# Side-chain substitutions in a minibinder against a Pelagibacterales protein domain

The target is the domain amino terminal to FKBP-type peptidyl-prolyl isomerase, from Candidatus Pelagibacterales.

Target sequence: MKKYILIILSFLIYPFCSVAETKEQKQLVNCTGIYYAYSMIPQGQLELDKIVHSIAAKKFLNSHLLKTGLNEDKLNKDLLAIVDELYGQPYDGDKVKKCDDFIYKTISNSKEEILKIVNSGVY

Starting binder sequence: QRPYLKIINMIIDRMKEDGADPKVIADLEEYVASNDDDNEVLSVAEDIYHDFIQEQAEKQLGQ

Folding the sequences together gives this model.
């Protein structure tokens, strides 16, 4: 008796990699769009450390979301729609804090990885 | 077909408002006008913007 039947069955599972967004992924995309919009607020209107944090958080989340199998063109469309909605609006610190709290609880080591991006000066 | 042109121009406007080097801005504007691969153009614009922000952050730290 051979184990090859079990190996064949495991290959049937791979085609089921889902590209469907969960509620969690939708919230991560929304937060990514918020950080993206706030990364482009002029320094005269937002402190530089908040701009840098937004750049780093967007970079981390964008990479994370692509690794989860989201369609890149769809992601870019969703992010640009959020940026277009927020363009010209002032920084909302409550939105950022809710997003920070959410991503730090949802993605293991995300706070540490974002700080690494901030401290590396490469973003 | 320029799906990212709006956000590319937002980046340029932010650099102008924040006092980025006019030569860098002019070169980027020429690149945007001469190249219609918007994914590449957006990536280049973001790299230039993030380098500018990094320089500003280093100045603020004083070293």
């Amino acid at each position: 008796m051979k184990k090859y039947i079990l190996i064949i069955l495991s290959f049937l599972i791979y085609p089921f990699c889902s590209v469907a967004e969960t509620k969690e992924q939708k919230q991560l995309v929304n937060c990514t769009g918020i950080y993206y919009a706030y990364s482009m607020i002029p320094q005269g209107q937002l402190e530089l450390d908040k701009i840098v944090h937004s750049i780093a958080a967007k970079k981390f989340l964008n990479s994370h979301l692509l690794k989860t199998g989201l369609n890149e063109d769809k992601l870019n469309k969703d992010l640009l729609a959020i940026v277009d909605e927020l363009y010209g609006q002032p920084y909302d610190g409550d939105k950022v804090k809710k997003c920070d709290d959410f991503i730090y609880k949802t993605i293991s080591n995300s706070k540490e990885e974002i700080l690494k991006i901030v401290n590396s000066g490469v973003y | 077909q320029r799906p990212y042109l709006k956000i590319i121009n937002m980046i340029i406007d932010r650099m102008k408002e924040d006092g980025a080097d006019p030569k860098v801005i002019a070169d980027l504007e020429e690149y945007v006008a001469s190249n219609d691969d918007d994914n590449e153009v957006l990536s280049v614009a973001e790299d230039i913007y993030h380098d500018f922000i990094q320089e500003q952050a280093e100045k603020q730290l004083g070293q």

All structures and binding changes here come from computational prediction, not from measurement.

## 1. N39Y

N39, on the binder's third helix, only grazes the target's N76. What is the expected affinity change for the N39Y variant?

Prediction: None to speak of.

The tyrosine brushes the target's E72 and N76 without settling against either, so its extra surface probably goes unused. The starting sequence remains the working design.

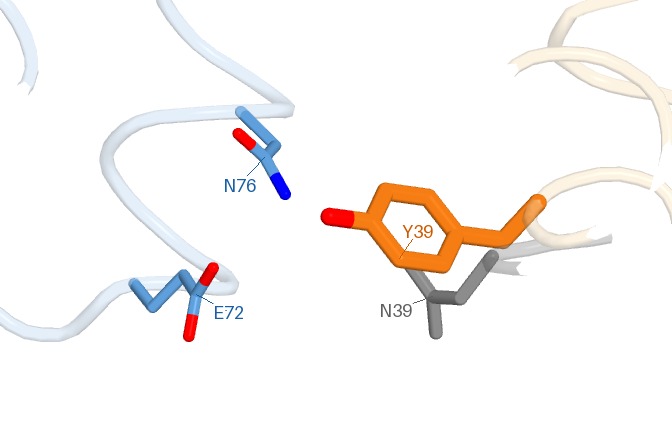
N39Y beside target residues E72 and N76, with the old side chain in gray, the new one in orange and the target's residues in blue. Dashes in these pictures mark polar contacts in a single prediction; the text follows the consensus of the predictions, so the two can differ.

## 2. Q54F

Farther along that helix, Q54 lies against the target's G121 and Y123 and hydrogen-bonds to the G121 backbone. Does Q54F reduce predicted binding?

Prediction: No, it increases it.

The phenylalanine nestles among the target's V52, I55, I117 and V118. Covering this hydrophobic patch likely repays the lost hydrogen bond, although contacts also shift elsewhere, including a new hydrogen bond from binder D18 to target Q43. Q54F joins the working design.

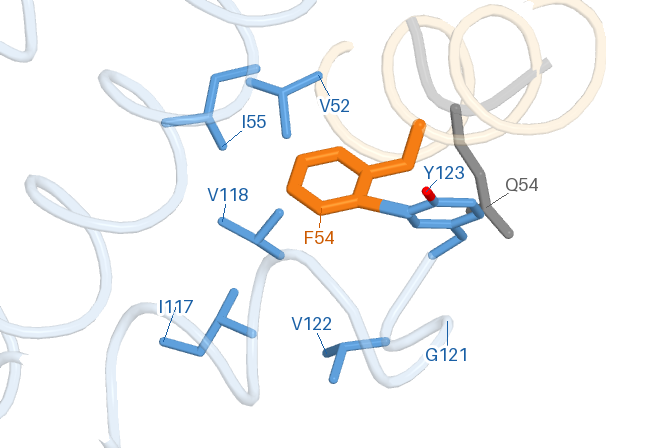
Q54F among target residues V52, I55, I117, V118, G121 and Y123.

## 3. F54M

The new F54 rests on the target's V52, I55, I117 and V118. Following F54M, how does the binder compare with the working design?

Prediction: It is expected to bind comparably.

Methionine keeps close contact only with the target's V52. That this suffices suggests that hydrophobic character matters more here than an aromatic ring. F54 stays.

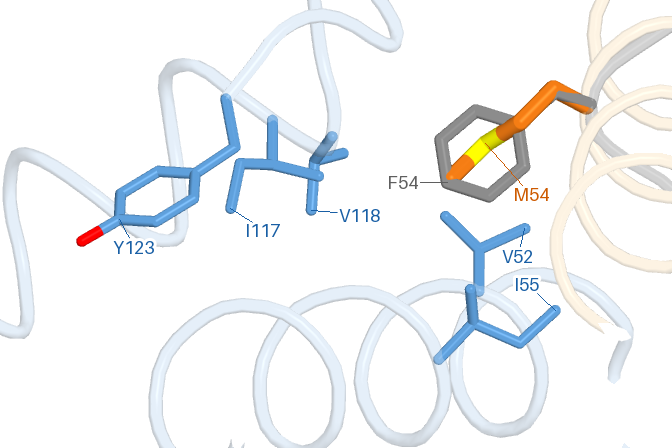
F54M with target residues V52, I55, I117 and V118.

## 4. D18N

On the binder's first helix, D18 sits against the target's Q43 and hydrogen-bonds to it. How does D18N affect the bound state?

Prediction: The modelled bound state is strongly destabilised.

Asparagine makes only glancing contact with the target's Q43. It is nearly the same size as aspartate, so the loss plausibly comes from removing the charge or replacing a hydrogen-bond acceptor with a donor. D18 is kept.

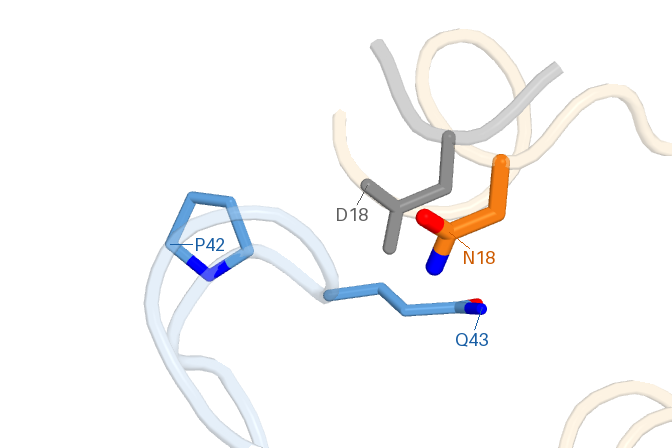
D18N beside target residues P42 and Q43.

## 5. Q56Y

The binder's Q56 also hydrogen-bonds to the target's Q43, from the third helix. Would the Q56Y variant outcompete the working design for the target?

Prediction: No, it would plausibly lose by a wide margin.

Tyrosine leans on the target's Q43 and L48 without that hydrogen bond, and binder D18 loses its hold on Q43. The bulky ring may disrupt this polar cluster, and the substitution is dropped.

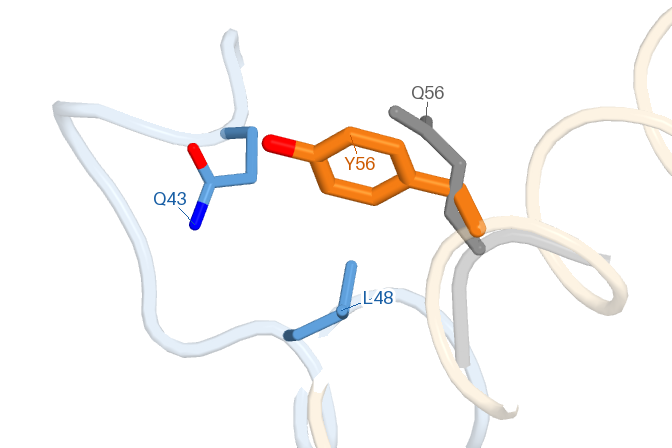
Q56Y with target residues Q43 and L48.

## 6. D47Q

The binder's D47 forms a salt bridge with the target's K59. Does the D47Q variant retain, exceed or fall short of the working design's predicted binding?

Prediction: It falls short.

Glutamine gives up the salt bridge and lies against the target's Y123. That neutral contact appears to be a poor trade for a charge pair, so D47 stays.

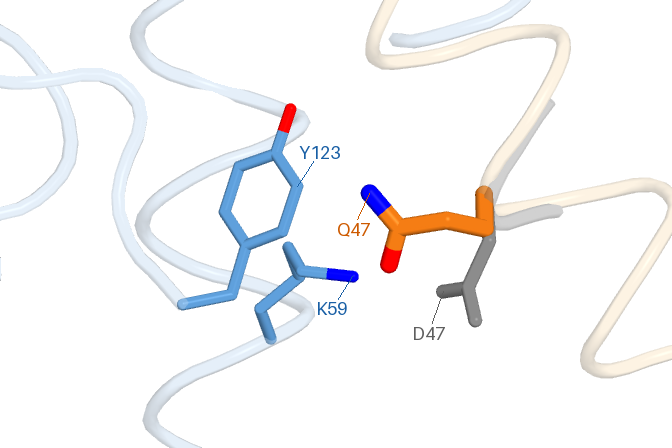
D47Q with target residues K59 and Y123.

## 7. A57V

The binder's small A57 touches the target's L48. What affinity change is expected from A57V?

Prediction: A decrease.

Valine still touches L48, but binder H50 loses contact with target K59, and binder F54 with target I117. A side chain that branches so close to the backbone may nudge the helix out of position. A57 is retained.

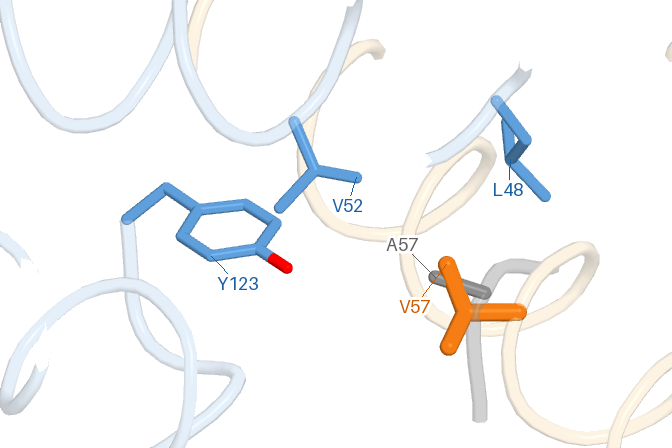
A57V near target residues L48, V52 and Y123.

## 8. Y4L and E46R

Binder Y4 hydrogen-bonds to the target's D73 and rests on its N76 and L80. Binder E46 hydrogen-bonds to the target's Y36 and forms a salt bridge with its K58. Do Y4L and E46R together reduce predicted binding?

Prediction: Yes, they reduce it.

Leucine meets the target's N76 and K77, while arginine loses the bond to Y36 and brings a positive charge close to the target's K58. Repulsion is a likely contributor, though this step cannot separate the substitutions. Neither is carried forward.

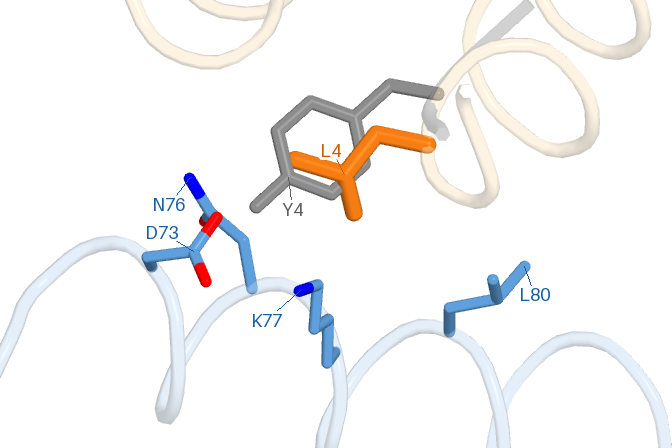
Y4L with target residues D73, N76, K77 and L80.

## 9. R14M

Binder R14 hydrogen-bonds to the backbone of the target's M40 and lies along its P42. With R14M, how does the binder compare with the working design?

Prediction: It is expected to bind far worse.

Methionine touches the target's M40 but cannot donate the hydrogen bond, which may be what anchors this part of the first helix. The salt bridge from binder D47 to target K59 also disappears. R14 stays.

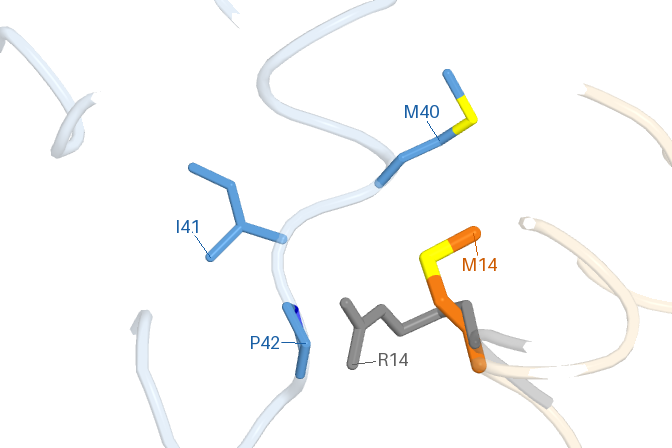
R14M beside target residues M40, I41 and P42.

## 10. H50D

Binder H50 contacts the target's I55 and K59, with a hydrogen bond to the lysine. How would you characterise the impact of H50D on the bound state?

Prediction: The modelled bound state is stabilised.

Aspartate keeps the I55 contact and forms salt bridges with the target's K58 and K59, while binder E46 lets go of K58. A negative charge seems well suited to these adjacent lysines. H50D joins Q54F in the working design.

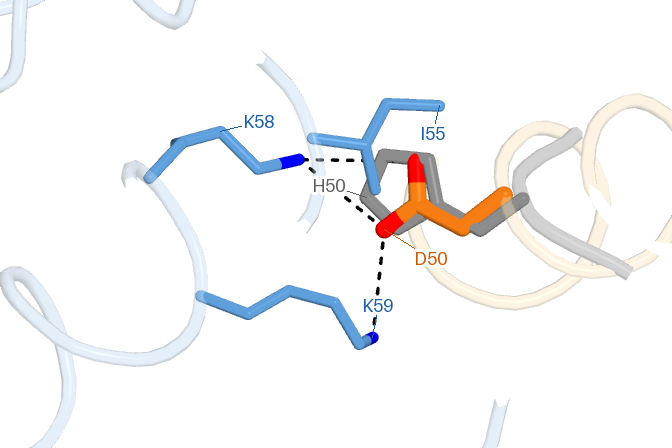
H50D with target residues I55, K58 and K59.

## 11. I7R and D18N

Binder I7 sits among the target's Y36, M40 and L80, and binder D18 rests against its Q43. Would a variant with I7R and D18N outcompete the working design?

Prediction: No, it would plausibly lose heavily.

Arginine contacts the target's Y36, L80 and V83 and pairs with its D84, which loses its salt bridge to binder K6. N18 scarcely reaches Q43. A charge may suit this largely hydrophobic patch poorly, but D18N is costly alone in step 4, so I7R's share is unclear. Both are dropped.

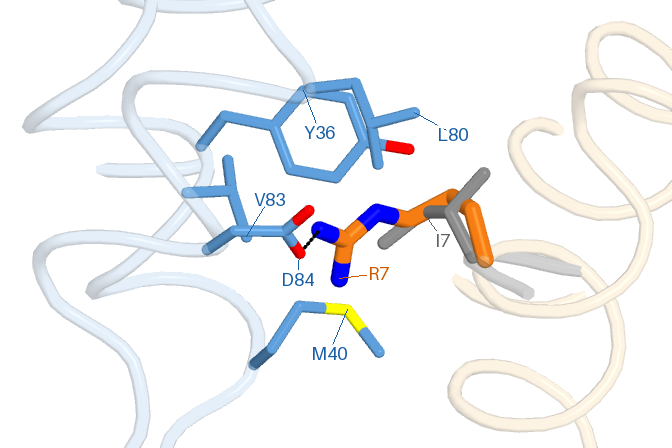
I7R among target residues Y36, M40, L80, V83 and D84.

## 12. D18N

In the working design, which now carries D50, D18 still lies against the target's Q43. Does D18N alone retain, exceed or fall short of that design's predicted binding?

Prediction: It falls short.

Asparagine only skims the target's P42 and Q43, and a new hydrogen bond from binder R14 to target Y87 apparently fails to compensate. The preference for aspartate holds in both backgrounds, and D18 stays.

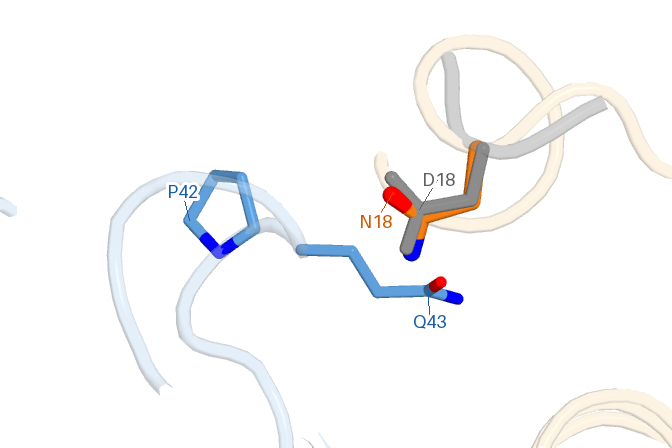
D18N next to target residues P42 and Q43.

## 13. I11W and E46M

Binder I11 lightly touches the target's Y36 and M40, while binder E46 hydrogen-bonds to that same tyrosine. What is the expected affinity change for I11W with E46M?

Prediction: A large decrease.

Tryptophan presses against the target's Y36 and M40, and methionine against its Y36 and K58. The hydrogen bond to Y36 is gone, as are the links from binder Y4 to target D73 and from binder D18 to target Q43. Crowding, the lost carboxylate or both could be responsible, and neither substitution is kept.

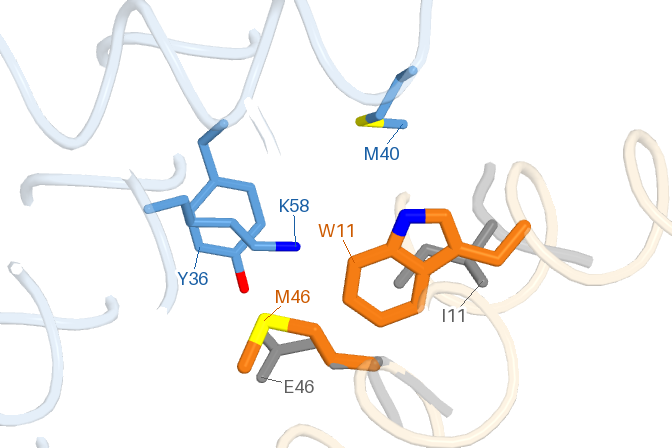
I11W and E46M with target residues Y36, M40 and K58.

## 14. R14E and D18N

Binder R14 engages the target's M40 backbone and P42, and binder D18 meets the neighbouring Q43. Does combining R14E with D18N reduce predicted binding?

Prediction: Yes, it reduces it sharply.

Glutamate leaves those partners and hydrogen-bonds to the target's Y87, while N18 stays against Q43. Losing the backbone bond fits the result for R14M, although D18N may account for part of the drop. The working design is unchanged.

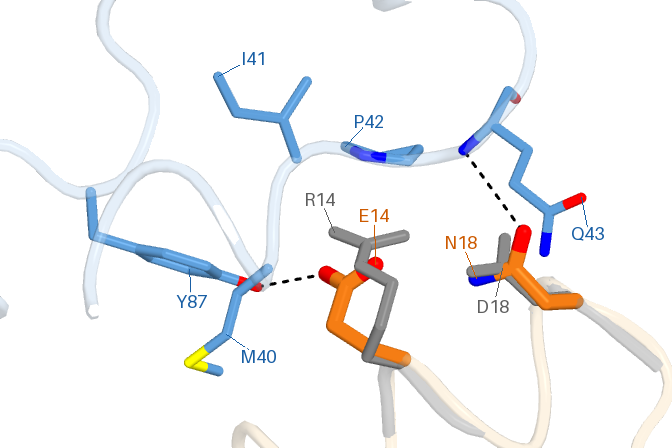
R14E and D18N with target residues M40, P42, Q43 and Y87.

## 15. K6S and D51A

Binder K6 forms a salt bridge with the target's D84, whereas binder D51 has no consistent partner on the target. Following K6S and D51A, how does the binder compare with the working design?

Prediction: It is expected to bind about as well.

Serine merely brushes the target's L80, and alanine stays out of contact. The bridge to D84 looks dispensable, unless the substitutions offset each other. Neither is adopted.

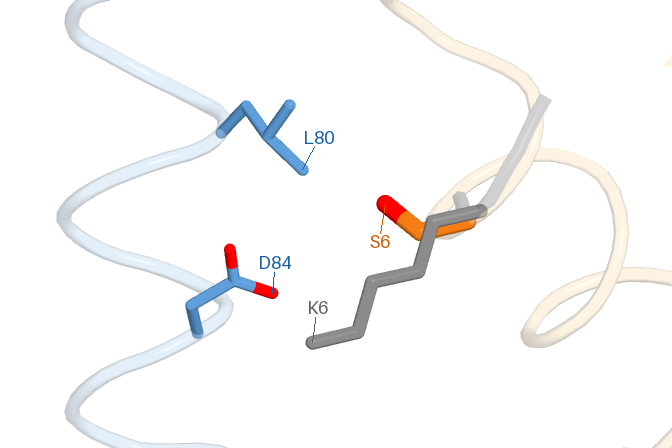
K6S near target residues L80 and D84.

## 16. A57W

Binder A57 still rests on the target's L48. What does A57W do to the bound state?

Prediction: Its modelled stability is essentially unaltered.

Tryptophan spreads across the target's L48, D49 and V52 and hydrogen-bonds to its V118 backbone, but binder D47 loses its salt bridge to target K59. Gains and losses may cancel, and size alone evidently does not explain valine's result in step 7. A57 stays.

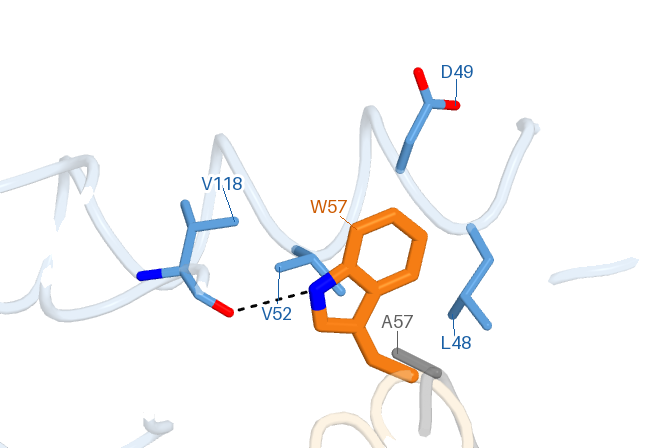
A57W with target residues L48, D49, V52 and V118.

## 17. D18F

Binder D18 lies against Q43 in a loop of the target. Would the D18F variant outcompete the working design?

Prediction: No, plausibly it would lose.

Phenylalanine contacts the target's P42 and Q43, so simply touching the loop seems insufficient. Together with the asparagine results, this points to a preference for the small, charged aspartate, which is kept.

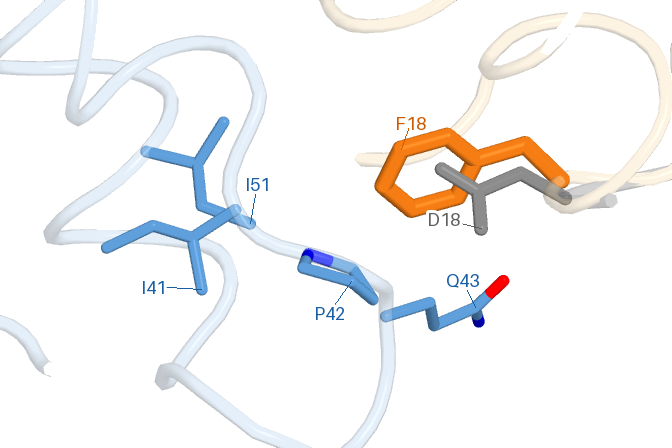
D18F beside target residues I41, P42, Q43 and I51.

## 18. Y4L and E58R

Binder Y4 hydrogen-bonds to the target's D73 and lies across its N76, K77 and L80, while binder E58 makes no lasting target contact. Does a variant with Y4L and E58R retain, exceed or fall short of the working design's predicted binding?

Prediction: It exceeds it.

Leucine keeps contact with the target's N76 and K77, and binder N39 settles against its E72 and D73. Arginine reaches the target's G121 and V122 and hydrogen-bonds to the G121 backbone. That new attachment is an appealing explanation, but neither substitution is tested alone. Both enter the working design.

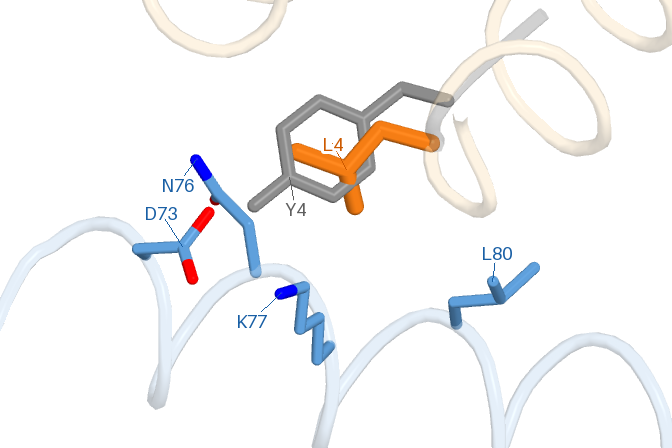
Y4L beside target residues D73, N76, K77 and L80.

## 19. Q56S

Binder Q56 now only grazes the target's Q43 and L48. What is the expected affinity change for Q56S?

Prediction: Little or none.

Serine hydrogen-bonds to the target's Q43 with no clear benefit. Unlike tyrosine in step 5, this small polar side chain seems to fit without disturbing its neighbours. Q56 stays.

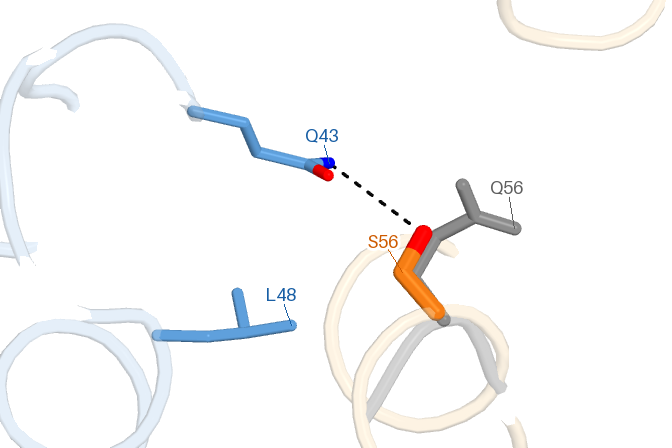
Q56S with target residues Q43 and L48.

## What this target wants from a binder

The best design overall comes from step 18. It carries Y4L, H50D, Q54F and E58R, and is predicted to bind far better than the starting binder, with a confidently modelled interface.

Final binder sequence: QRPLLKIINMIIDRMKEDGADPKVIADLEEYVASNDDDNEVLSVAEDIYDDFIFEQARKQLGQ

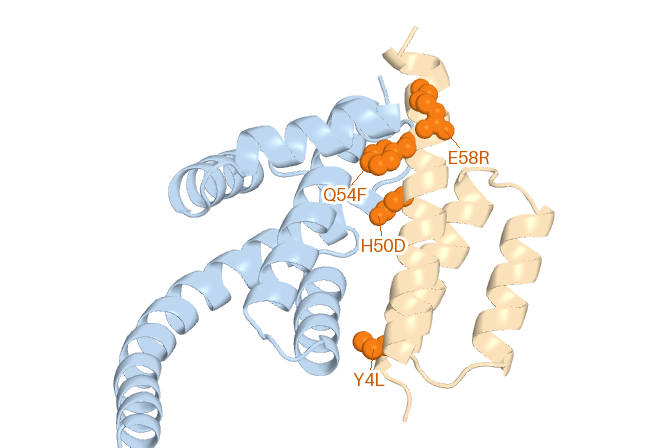
The whole final complex, with the target in pale blue, the binder in pale orange and the side chains that differ from the start as orange spheres.

On the binder's third helix, the predictions favor a hydrophobic residue at position 54, either phenylalanine or methionine, facing the patch around the target's V52. They also favor aspartates at binder positions 47 and 50, opposite the target's K58 and K59. Binder R58, which reaches the target's G121 backbone, is favored in combination with L4 on the first helix.

Elsewhere on the first helix, the predictions favor keeping R14 and D18 against the target's stretch from M40 to Q43, since every replacement tried fares worse. Binder I7, on the hydrophobic surface around target L80, and binder E46, bonded to target Y36, also look worth keeping, though that evidence comes only from paired substitutions.

The changes to avoid in the binder are removing the charge at 14, 18 or 47, or placing tyrosine at 56 or valine at 57. A positive charge at 46 is probably unhelpful too. Positions 6, 39 and 51 tolerate the substitutions tried. Extra contact alone, as with tryptophan at 57, need not improve predicted binding: the predictions favor side chains that match the local chemistry while leaving the key polar contacts in place.